# Mutating a minibinder against a carboxymuconolactone decarboxylase-like domain

The binder covered a largely helical surface on a bacterial carboxymuconolactone decarboxylase-like domain-containing protein, along with part of its C-terminal tail. The starting design had 73 residues, forming five strands and a helix.

Target: MARVSDVDISKVPDDVRPIYERYARDYGPFLNQVKVFAHRPPALKHIMGLLLELYDEAILPKRYLEIALVTVSTINRCEYCIAHHAPRAVQHGLPEAAVLDILGKVPEGFDEVDLLVRDYAVQVTNDFNRMRDGVFVELKKHFTEEQIVELTLRIALCGFFNRFNDALQIETEDGVEQLLK

Starting binder: SKFREKNGIKMKVDTFEVEGKEVKAFVFKRKNRYLVNMSYLTPDDPFVGLLFWLEEVSEETLRKLAEKVVEEN

Structure prediction before any mutation:
């Protein structure tokens, strides 16, 4: 049960409406996260707008991004976030079994870089104040510094959204009945 | 297909062909209801992925939902 109301597009200020509309177009009428963020137009503008810009620049390979985001969301038990990212992970080459086994020793089809990204996401999520130098030595063999910064940012932001979405219970129970009628 | 469970996640994936598109229903079981992502790739557009809460996930219900999602996107 959602803790706060959804903001309708008719009440979205003009300067942030394009961001709302892009999310609504690409995620349909059931993207409640954006509808909740619209209560605070500065957050919709700068946080959701940032995600769109990072997505468009695409400096981090989508496979590694989705490995990291499924990992964080699984650790934090954010099922809404897993439901968004599991299909994207499969889109970018992860077997369905690997998505389910994301925290396993060696998920199906993972090579050494896939494992490095997964393990990094676990460490940033669970042990961010005890990061070891050797992790960054290994990361720098495969990623530029700007990619490492973006990977780290996306892992931390995922935790932000996991907490935000779950604390506010951002999910509608009845939206699908209208579509099936 | 059948649900599989790991890491506290119970998921199945059903596939439907709708108007030449392969639509995947990623179905997550949550206590008494289901979270479903209907997703497919478009040739020139971003990945389409739409989330739905359902109380039941029969093949007939999922197929109808997949058909509606393609029709509207």
């Amino acid at each position: 049960m959602a803790r706060v109301s959804d903001v309708d597009i008719s009440k979205v200020p003009d300067d942030v409406r394009p961001i709302y509309e892009r999310y609504a177009r690409d995620y349909g009428p059931f993207l409640n996260q954006v509808k909740v963020f619209a209560h605070r137009p500065p957050a919709l503008k700068h946080i959701m707008g940032l995600l769109l810009e990072l997505y468009d620049e695409a400096i981090l390979p989508k496979r590694y991004l989705e490995i990291a985001l499924v990992t964080v969301s699984t650790i934090n038990r954010c099922e809404y976030c897993i439901a968004h990212h599991a299909p994207r992970a499969v889109q970018h080459g992860l077997p369905e079994a690997a998505v389910l086994d994301i925290l396993g020793k060696v998920p199906e089809g993972f090579d050494e870089v896939d494992l490095l990204v997964r393990d990094y996401a676990v460490q940033v999520t669970n042990d961010f104040n005890r990061m070891r130098d050797g992790v960054f030595v290994e990361l720098k063999k495969h990623f530029t510094e700007e990619q490492i910064v973006e990977l780290t940012l996306r892992i931390a932001l995922c935790g932000f959204f996991n907490r935000f979405n779950d604390a506010l219970q951002i999910e509608t129970e009845d939206g699908v009945e209208q579509l099936l009628k | 297909s059948k649900f599989r469970e790991k890491n506290g996640i119970k998921m199945k994936v059903d596939t439907f062909e709708v108007e030449g598109k392969e639509v995947k229903a990623f179905v997550f079981k949550r206590k008494n209801r289901y979270l479903v992502n209907m997703s497919y790739l478009t040739p020139d557009d971003p990945f389409v992925g739409l989330l739905f809460w359902l109380e039941e996930v029969s093949e007939e219900t999922l197929r109808k939902l997949a058909e509606k999602v393609v029709e509207e996107n």

All structures and all changes in binding described here were computed, not measured. Each round modified the baseline, the best design so far. Mutated residues belong to the binder, and the residues they touch to the target.

## Round 1: Val69Phe

Val69, in the binder's helix, had no stable contact with the target. Swapped into the baseline, phenylalanine boosted predicted binding and was kept. The ring made no lasting contact either, but binder Phe26 reached target Ala86, and binder Leu41 reached Pro87 and Val90, suggesting an indirect effect.

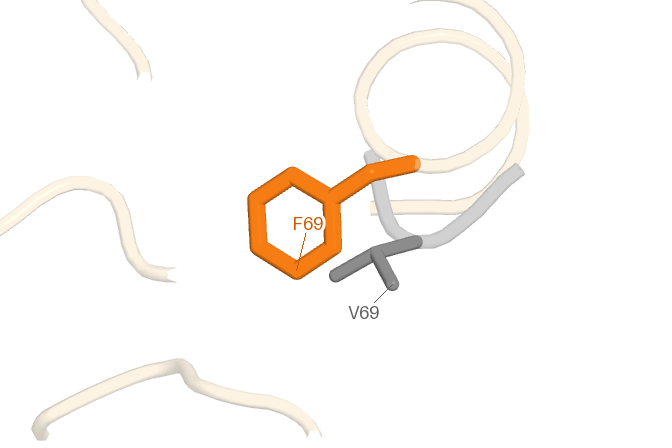
Val69Phe, with the old side chain gray and the new one orange; target residues, blue in these close-ups, are too distant to appear. These views use one predicted model apiece and draw its polar contacts as dashes; the discussion ignores those that don't recur across predictions.

## Round 2: Gly8Pro + Lys24Glu + Pro43Asp + Leu51Ile

Gly8 grazed Arg77 and Glu79, Lys24 formed a salt bridge with Glu96, Pro43 brushed Gln91 and His92, and Leu51 rested on Pro29, Tyr80 and His84. In this variant, predicted recognition was far poorer, and the baseline stayed. The complex could not be modeled reliably. Charge repulsion from Glu96 or a proline-strained loop could have contributed.

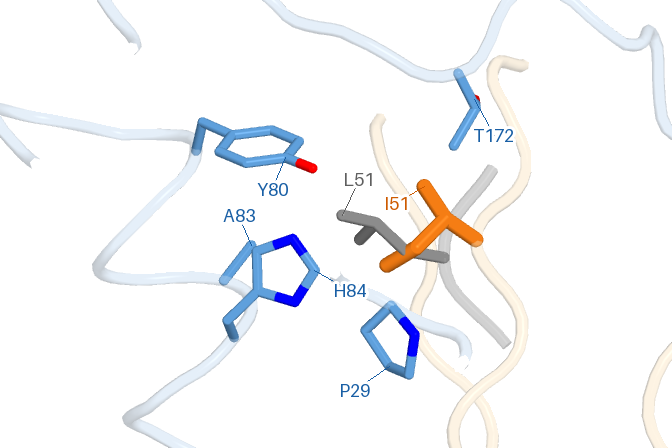
Leu51Ile, overlaid on the earlier pose, near target Pro29, Tyr80 and His84.

## Round 3: Val48Ile

Val48, in strand 5, lacked a persistent target partner. The binder with Val48Ile matched the baseline in predicted binding and was set aside. Isoleucine also stayed off the target, so its extra carbon probably mattered little, although binder Phe52 picked up Gly175.

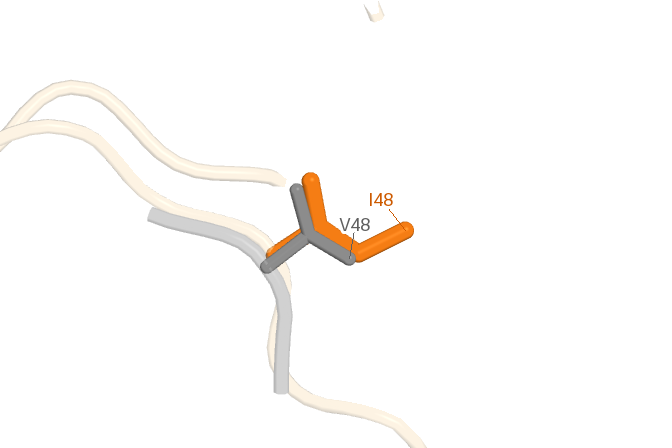
Val48Ile, with no target residue near enough to draw.

## Round 4: Lys24Leu + Arg33Lys + Leu50Phe + Leu51Arg

Lys24 paired with Glu96 and Arg33 with Glu171; Leu50 had no regular partner, and Leu51 lay against Pro29, Tyr80 and His84. When these mutations were modeled, the complex was strongly destabilized, and they were dropped. Both salt bridges vanished, although Leu24 met Val90, Phe50 met Leu179, and Arg51 bonded to Glu173 and Gly175. Placing arginine's charge in a partly nonpolar site may have cost more than its new bonds repaid.

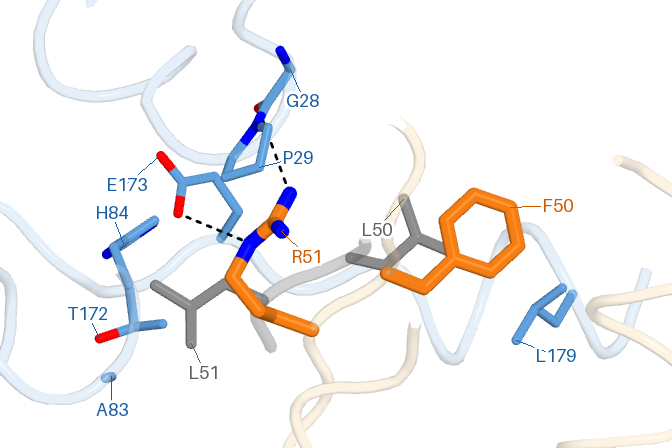
Leu51Arg and Leu50Phe near target Pro29, His84, Glu173 and Leu179.

## Round 5: Pro46Lys

Pro46, in strand 5, only skimmed Asp26. Substituting lysine strengthened predicted binding and gave a new baseline. Lys46 found no stable partner, but binder Lys24 traded Glu96 for Gln91, Phe26 shifted from Ala86 to Gln91, and Phe28 reached Pro87. Removing proline's backbone constraint may have let the sheet settle differently.

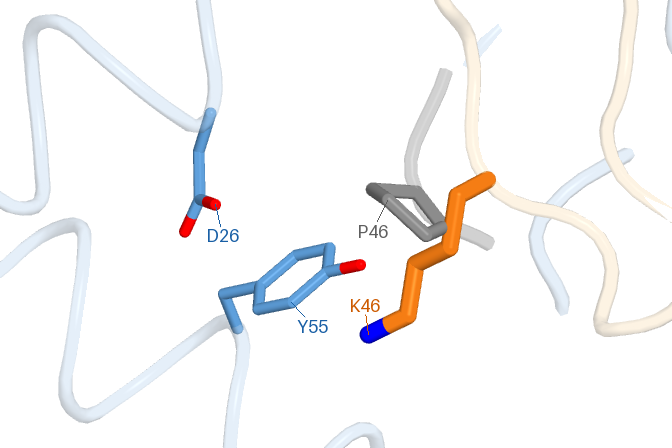
Pro46Lys beside target Asp26 and Tyr55.

## Round 6: Lys6Trp + Phe28Trp + Leu50Lys + Leu65Met

Lys6 touched Leu100 and formed a salt bridge with Asp101. Phe28 covered Ile82, Ala83 and Pro87, Leu50 touched Leu179, and Leu65 touched Val176. Computed recognition fell far below the baseline, which was retained. Trp6 could not keep the salt bridge, Trp28 lost Ile82, and Lys50 left Leu179, which Met65 now met. Binder Asn7 also let go of Thr74, Leu100 and Leu103. These losses plausibly added up.

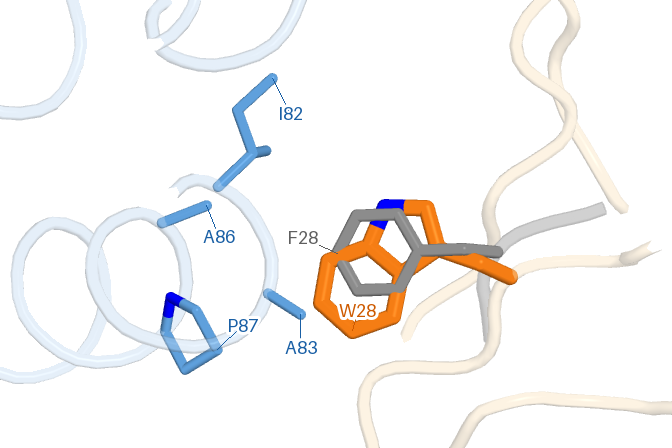
Phe28Trp near target Ile82, Ala83 and Pro87.

## Round 7: Arg4Lys + Met11Phe + Arg33Lys + Asn37Ile

Arg4 and Met11 leaned on Leu100, and Arg33 was by now unpaired. Asn37 touched Pro87 and hydrogen-bonded to the Ala83 backbone. This binder was predicted to underperform the baseline and was discarded. Lys4 kept Leu100, Lys33 stayed free, and Phe11 added Glu96 and Val99. Ile37 kept Pro87, but its hydrocarbon side chain could not make the hydrogen bond, one possible cause. Binder Asn7 also lost Thr74 and Leu103.

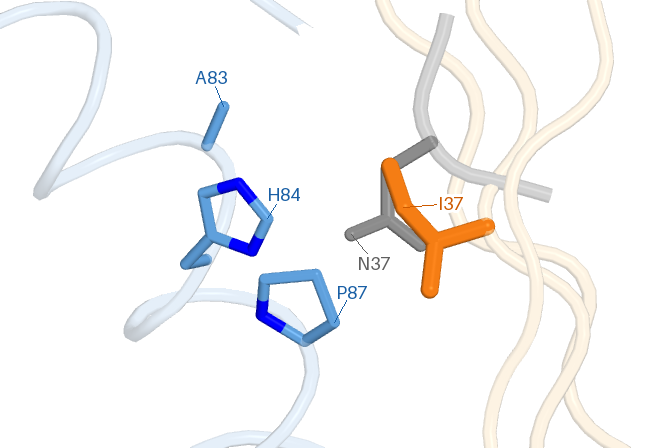
Asn37Ile beside target Ala83, His84 and Pro87.

## Round 8: Phe28Leu

Phe28, in strand 3, lay across Ile82, Ala83 and Pro87. When leucine was modeled there, the complex was destabilized, so phenylalanine stayed. Leu28 merely brushed Glu79, and binder Phe26 slipped off Val90 and Gln91. Leucine was apparently too short to span this nonpolar patch as the flat ring had.

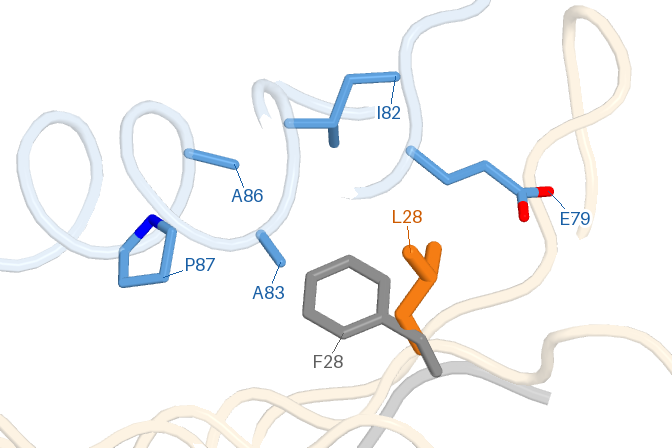
Phe28Leu near target Glu79, Ile82, Ala83 and Pro87.

## Round 9: Val18Ile + Arg30Lys + Lys31Pro + Leu50Ile

Val18 and Lys31 sat clear of the target. Arg30 held Glu79 through packing, a salt bridge and a hydrogen bond to its backbone, while Leu50 touched Leu179. Together, the mutations boosted predicted binding, and all were carried forward.

Ile18 and Pro31 remained clear, Lys30 kept just the salt bridge, and Ile50 added Gly175. Binder Leu51 and Trp53 gained backbone hydrogen bonds to target Gly175 and Asp174, respectively. Isoleucine favors extended backbones and may have helped align strand 5 with the tail, but no mutation was tested alone.

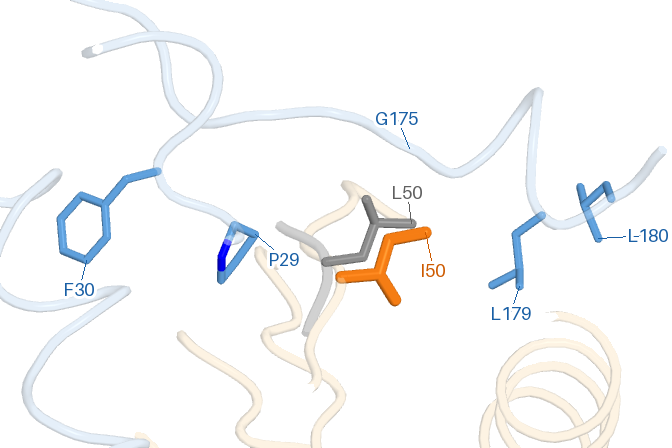
Leu50Ile near target Gly175, Leu179 and Leu180.

## Round 10: Ile9Tyr

Ile9, in strand 2, nestled against Ile82 and Leu100. In the Ile9Tyr variant, predicted recognition was about equal to the baseline's, and isoleucine remained. Tyrosine kept both partners, and binder Phe28 regained Ile82. The site seemed to accept either aliphatic or aromatic packing.

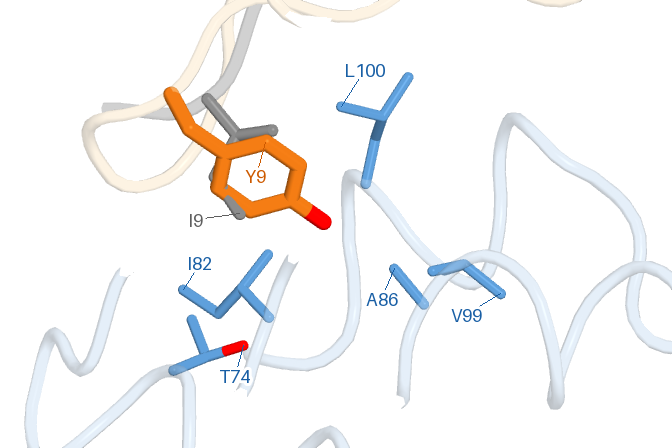
Ile9Tyr near target Ile82 and Leu100.

## Round 11: Arg4Gln + Asn7His + Phe52Tyr + Leu54Arg

Arg4 touched Leu100. Asn7 hydrogen-bonded to that residue's backbone and met Thr74 and Leu103. Phe52 covered Gly175, Val176 and Leu179, while Leu54 had no steady partner. The resulting binder fell short of the baseline in predicted affinity and was dropped. Gln4 and Arg54 changed no contacts, but His7 lost the hydrogen bond and Tyr52 retained only Gly175. Binder Trp53 also lost its bond to Asp174. Tyrosine's hydroxyl may have suited the nonpolar tail patch poorly.

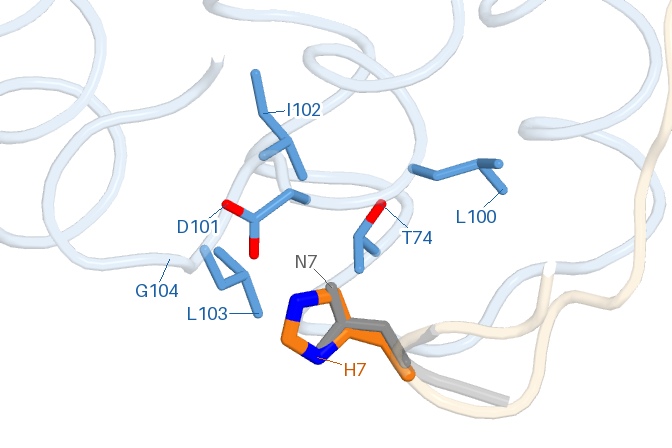
Asn7His among target Thr74, Leu100 and Leu103.

## Round 12: Met11Asn + Lys12Tyr + Phe26Ile + Leu54Met

Met11 touched Glu96 and Leu100, Lys12 grazed Glu96, Phe26 spanned Pro87, Val90 and Gln91, and Leu54 was free. Modeling these mutations greatly destabilized the complex, leaving the baseline in place. Asn11 lost Glu96, Ile26 exchanged Gln91 for Ala86, and binder Phe28 lost Pro87. Tyr12 and Met54 hardly reached the target. Smaller side chains at 11 and 26 probably thinned the packing.

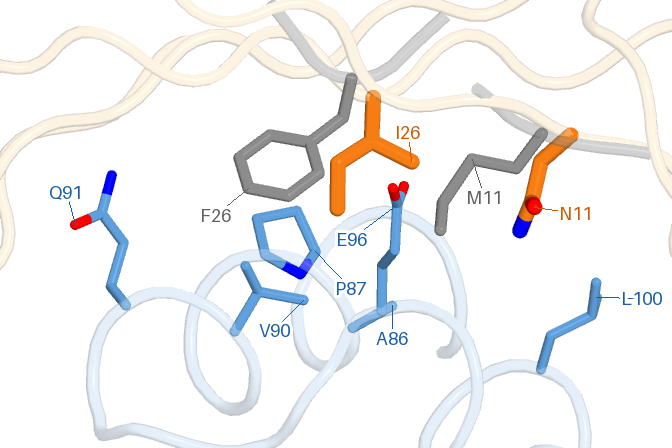
Phe26Ile and Met11Asn near target Pro87, Val90, Gln91 and Leu100.

## Round 13: Lys12Arg

Lys12, in strand 2, made only glancing contact with Glu96. Swapping in arginine left predicted binding essentially unaltered, and it was not adopted. Arg12 was equally marginal, as might be expected when charge is conserved at the rim.

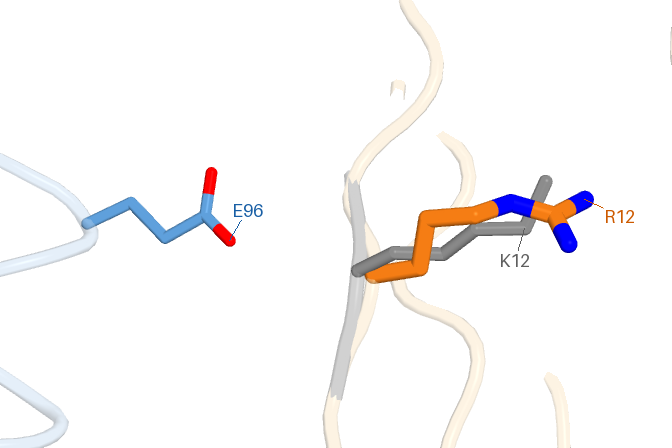
Lys12Arg beside target Glu96.

## Round 14: Leu41Tyr

Leu41, in strand 4, sat against Gln91 and His92. With tyrosine there, computed recognition was much poorer, so leucine stayed. Tyr41 kept both partners, but binder Ser39 lost its backbone hydrogen bond to Gln91, and binder Phe47 lost Pro87 and Gln91. The larger ring probably displaced its neighbors: a residue can keep its own contacts while disrupting others.

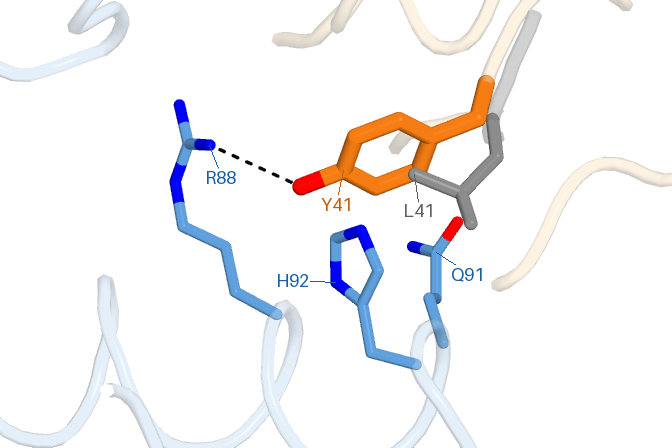
Leu41Tyr near target Arg88, Gln91 and His92.

## Round 15: Leu41Tyr + Lys46Phe + Phe47Leu + Glu72Asp

Leu41 met Gln91 and His92, Lys46 skimmed Tyr55, Phe47 contacted Pro29, Pro87, Arg88 and Gln91, and Glu72 had no partner. This binder was predicted to trail the baseline badly and was discarded. Tyr41 and Leu47 held only Gln91, Phe46 met Asp26, and Asp72 grazed Leu179. Binder Ser39 again lost its backbone bond. Since Leu41Tyr alone gave a large predicted loss, the other mutations' share was unclear.

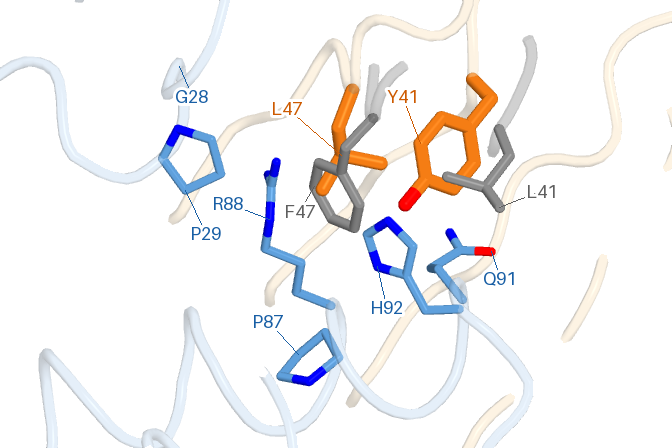
Phe47Leu and Leu41Tyr near target Pro87, Arg88, Gln91 and His92.

## Round 16: Glu72Lys

Glu72, near the end of the binder's helix, made no lasting contact. When Glu72Lys was modeled, the stability of the complex was about the same, and the baseline stood. Lys72 touched Leu179 and hydrogen-bonded to the Lys181 backbone, but such exposed contacts at a chain end may be worth little.

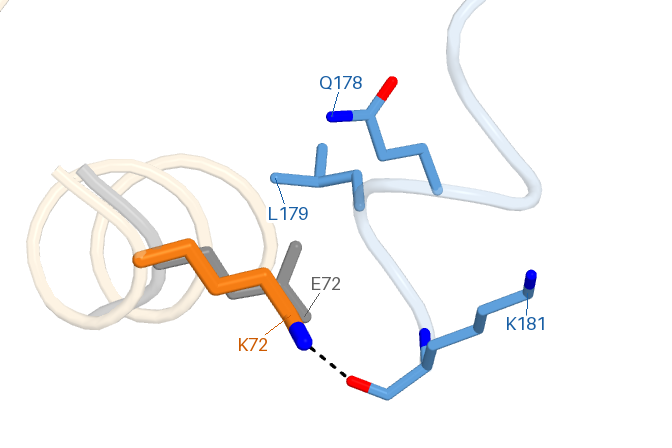
Glu72Lys near target Leu179 and Lys181.

## The final design

The best design, from round 9, carried Val18Ile + Arg30Lys + Lys31Pro + Pro46Lys + Leu50Ile + Val69Phe. Its interface was modeled with confidence, and its predicted binding far exceeded that of the start.

Final binder: SKFREKNGIKMKVDTFEIEGKEVKAFVFKKPNRYLVNMSYLTPDDKFVGILFWLEEVSEETLRKLAEKFVEEN

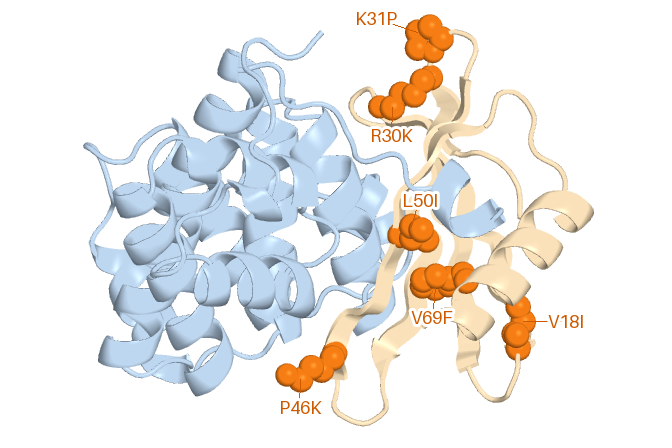
The final complex, with the target pale blue, the binder pale orange and the mutated side chains as orange spheres.

## What the target wants

The predictions favored phenylalanines at binder positions 26, 28 and 47 along the target helix spanning Ala83 to Gln91, with leucine at 41. The single mutations gave the firmest evidence: avoid shrinking 28 to leucine or enlarging 41 to tyrosine. Position 9 accepted isoleucine or tyrosine.

Grouped mutations suggested keeping nonpolar side chains at binder positions 50 to 52 against the target's tail around Gly175 and Leu179, preserving the backbone hydrogen bonds there, and avoiding charges at 50 and 51. The favored design also retained binder Asn7 and Asn37 to bond with target backbone, and lysines at 6 and 30 opposite target Asp101 and Glu79. Extra rim contacts brought little, whereas Phe69 and Lys46 improved predicted binding without any firm contact of their own.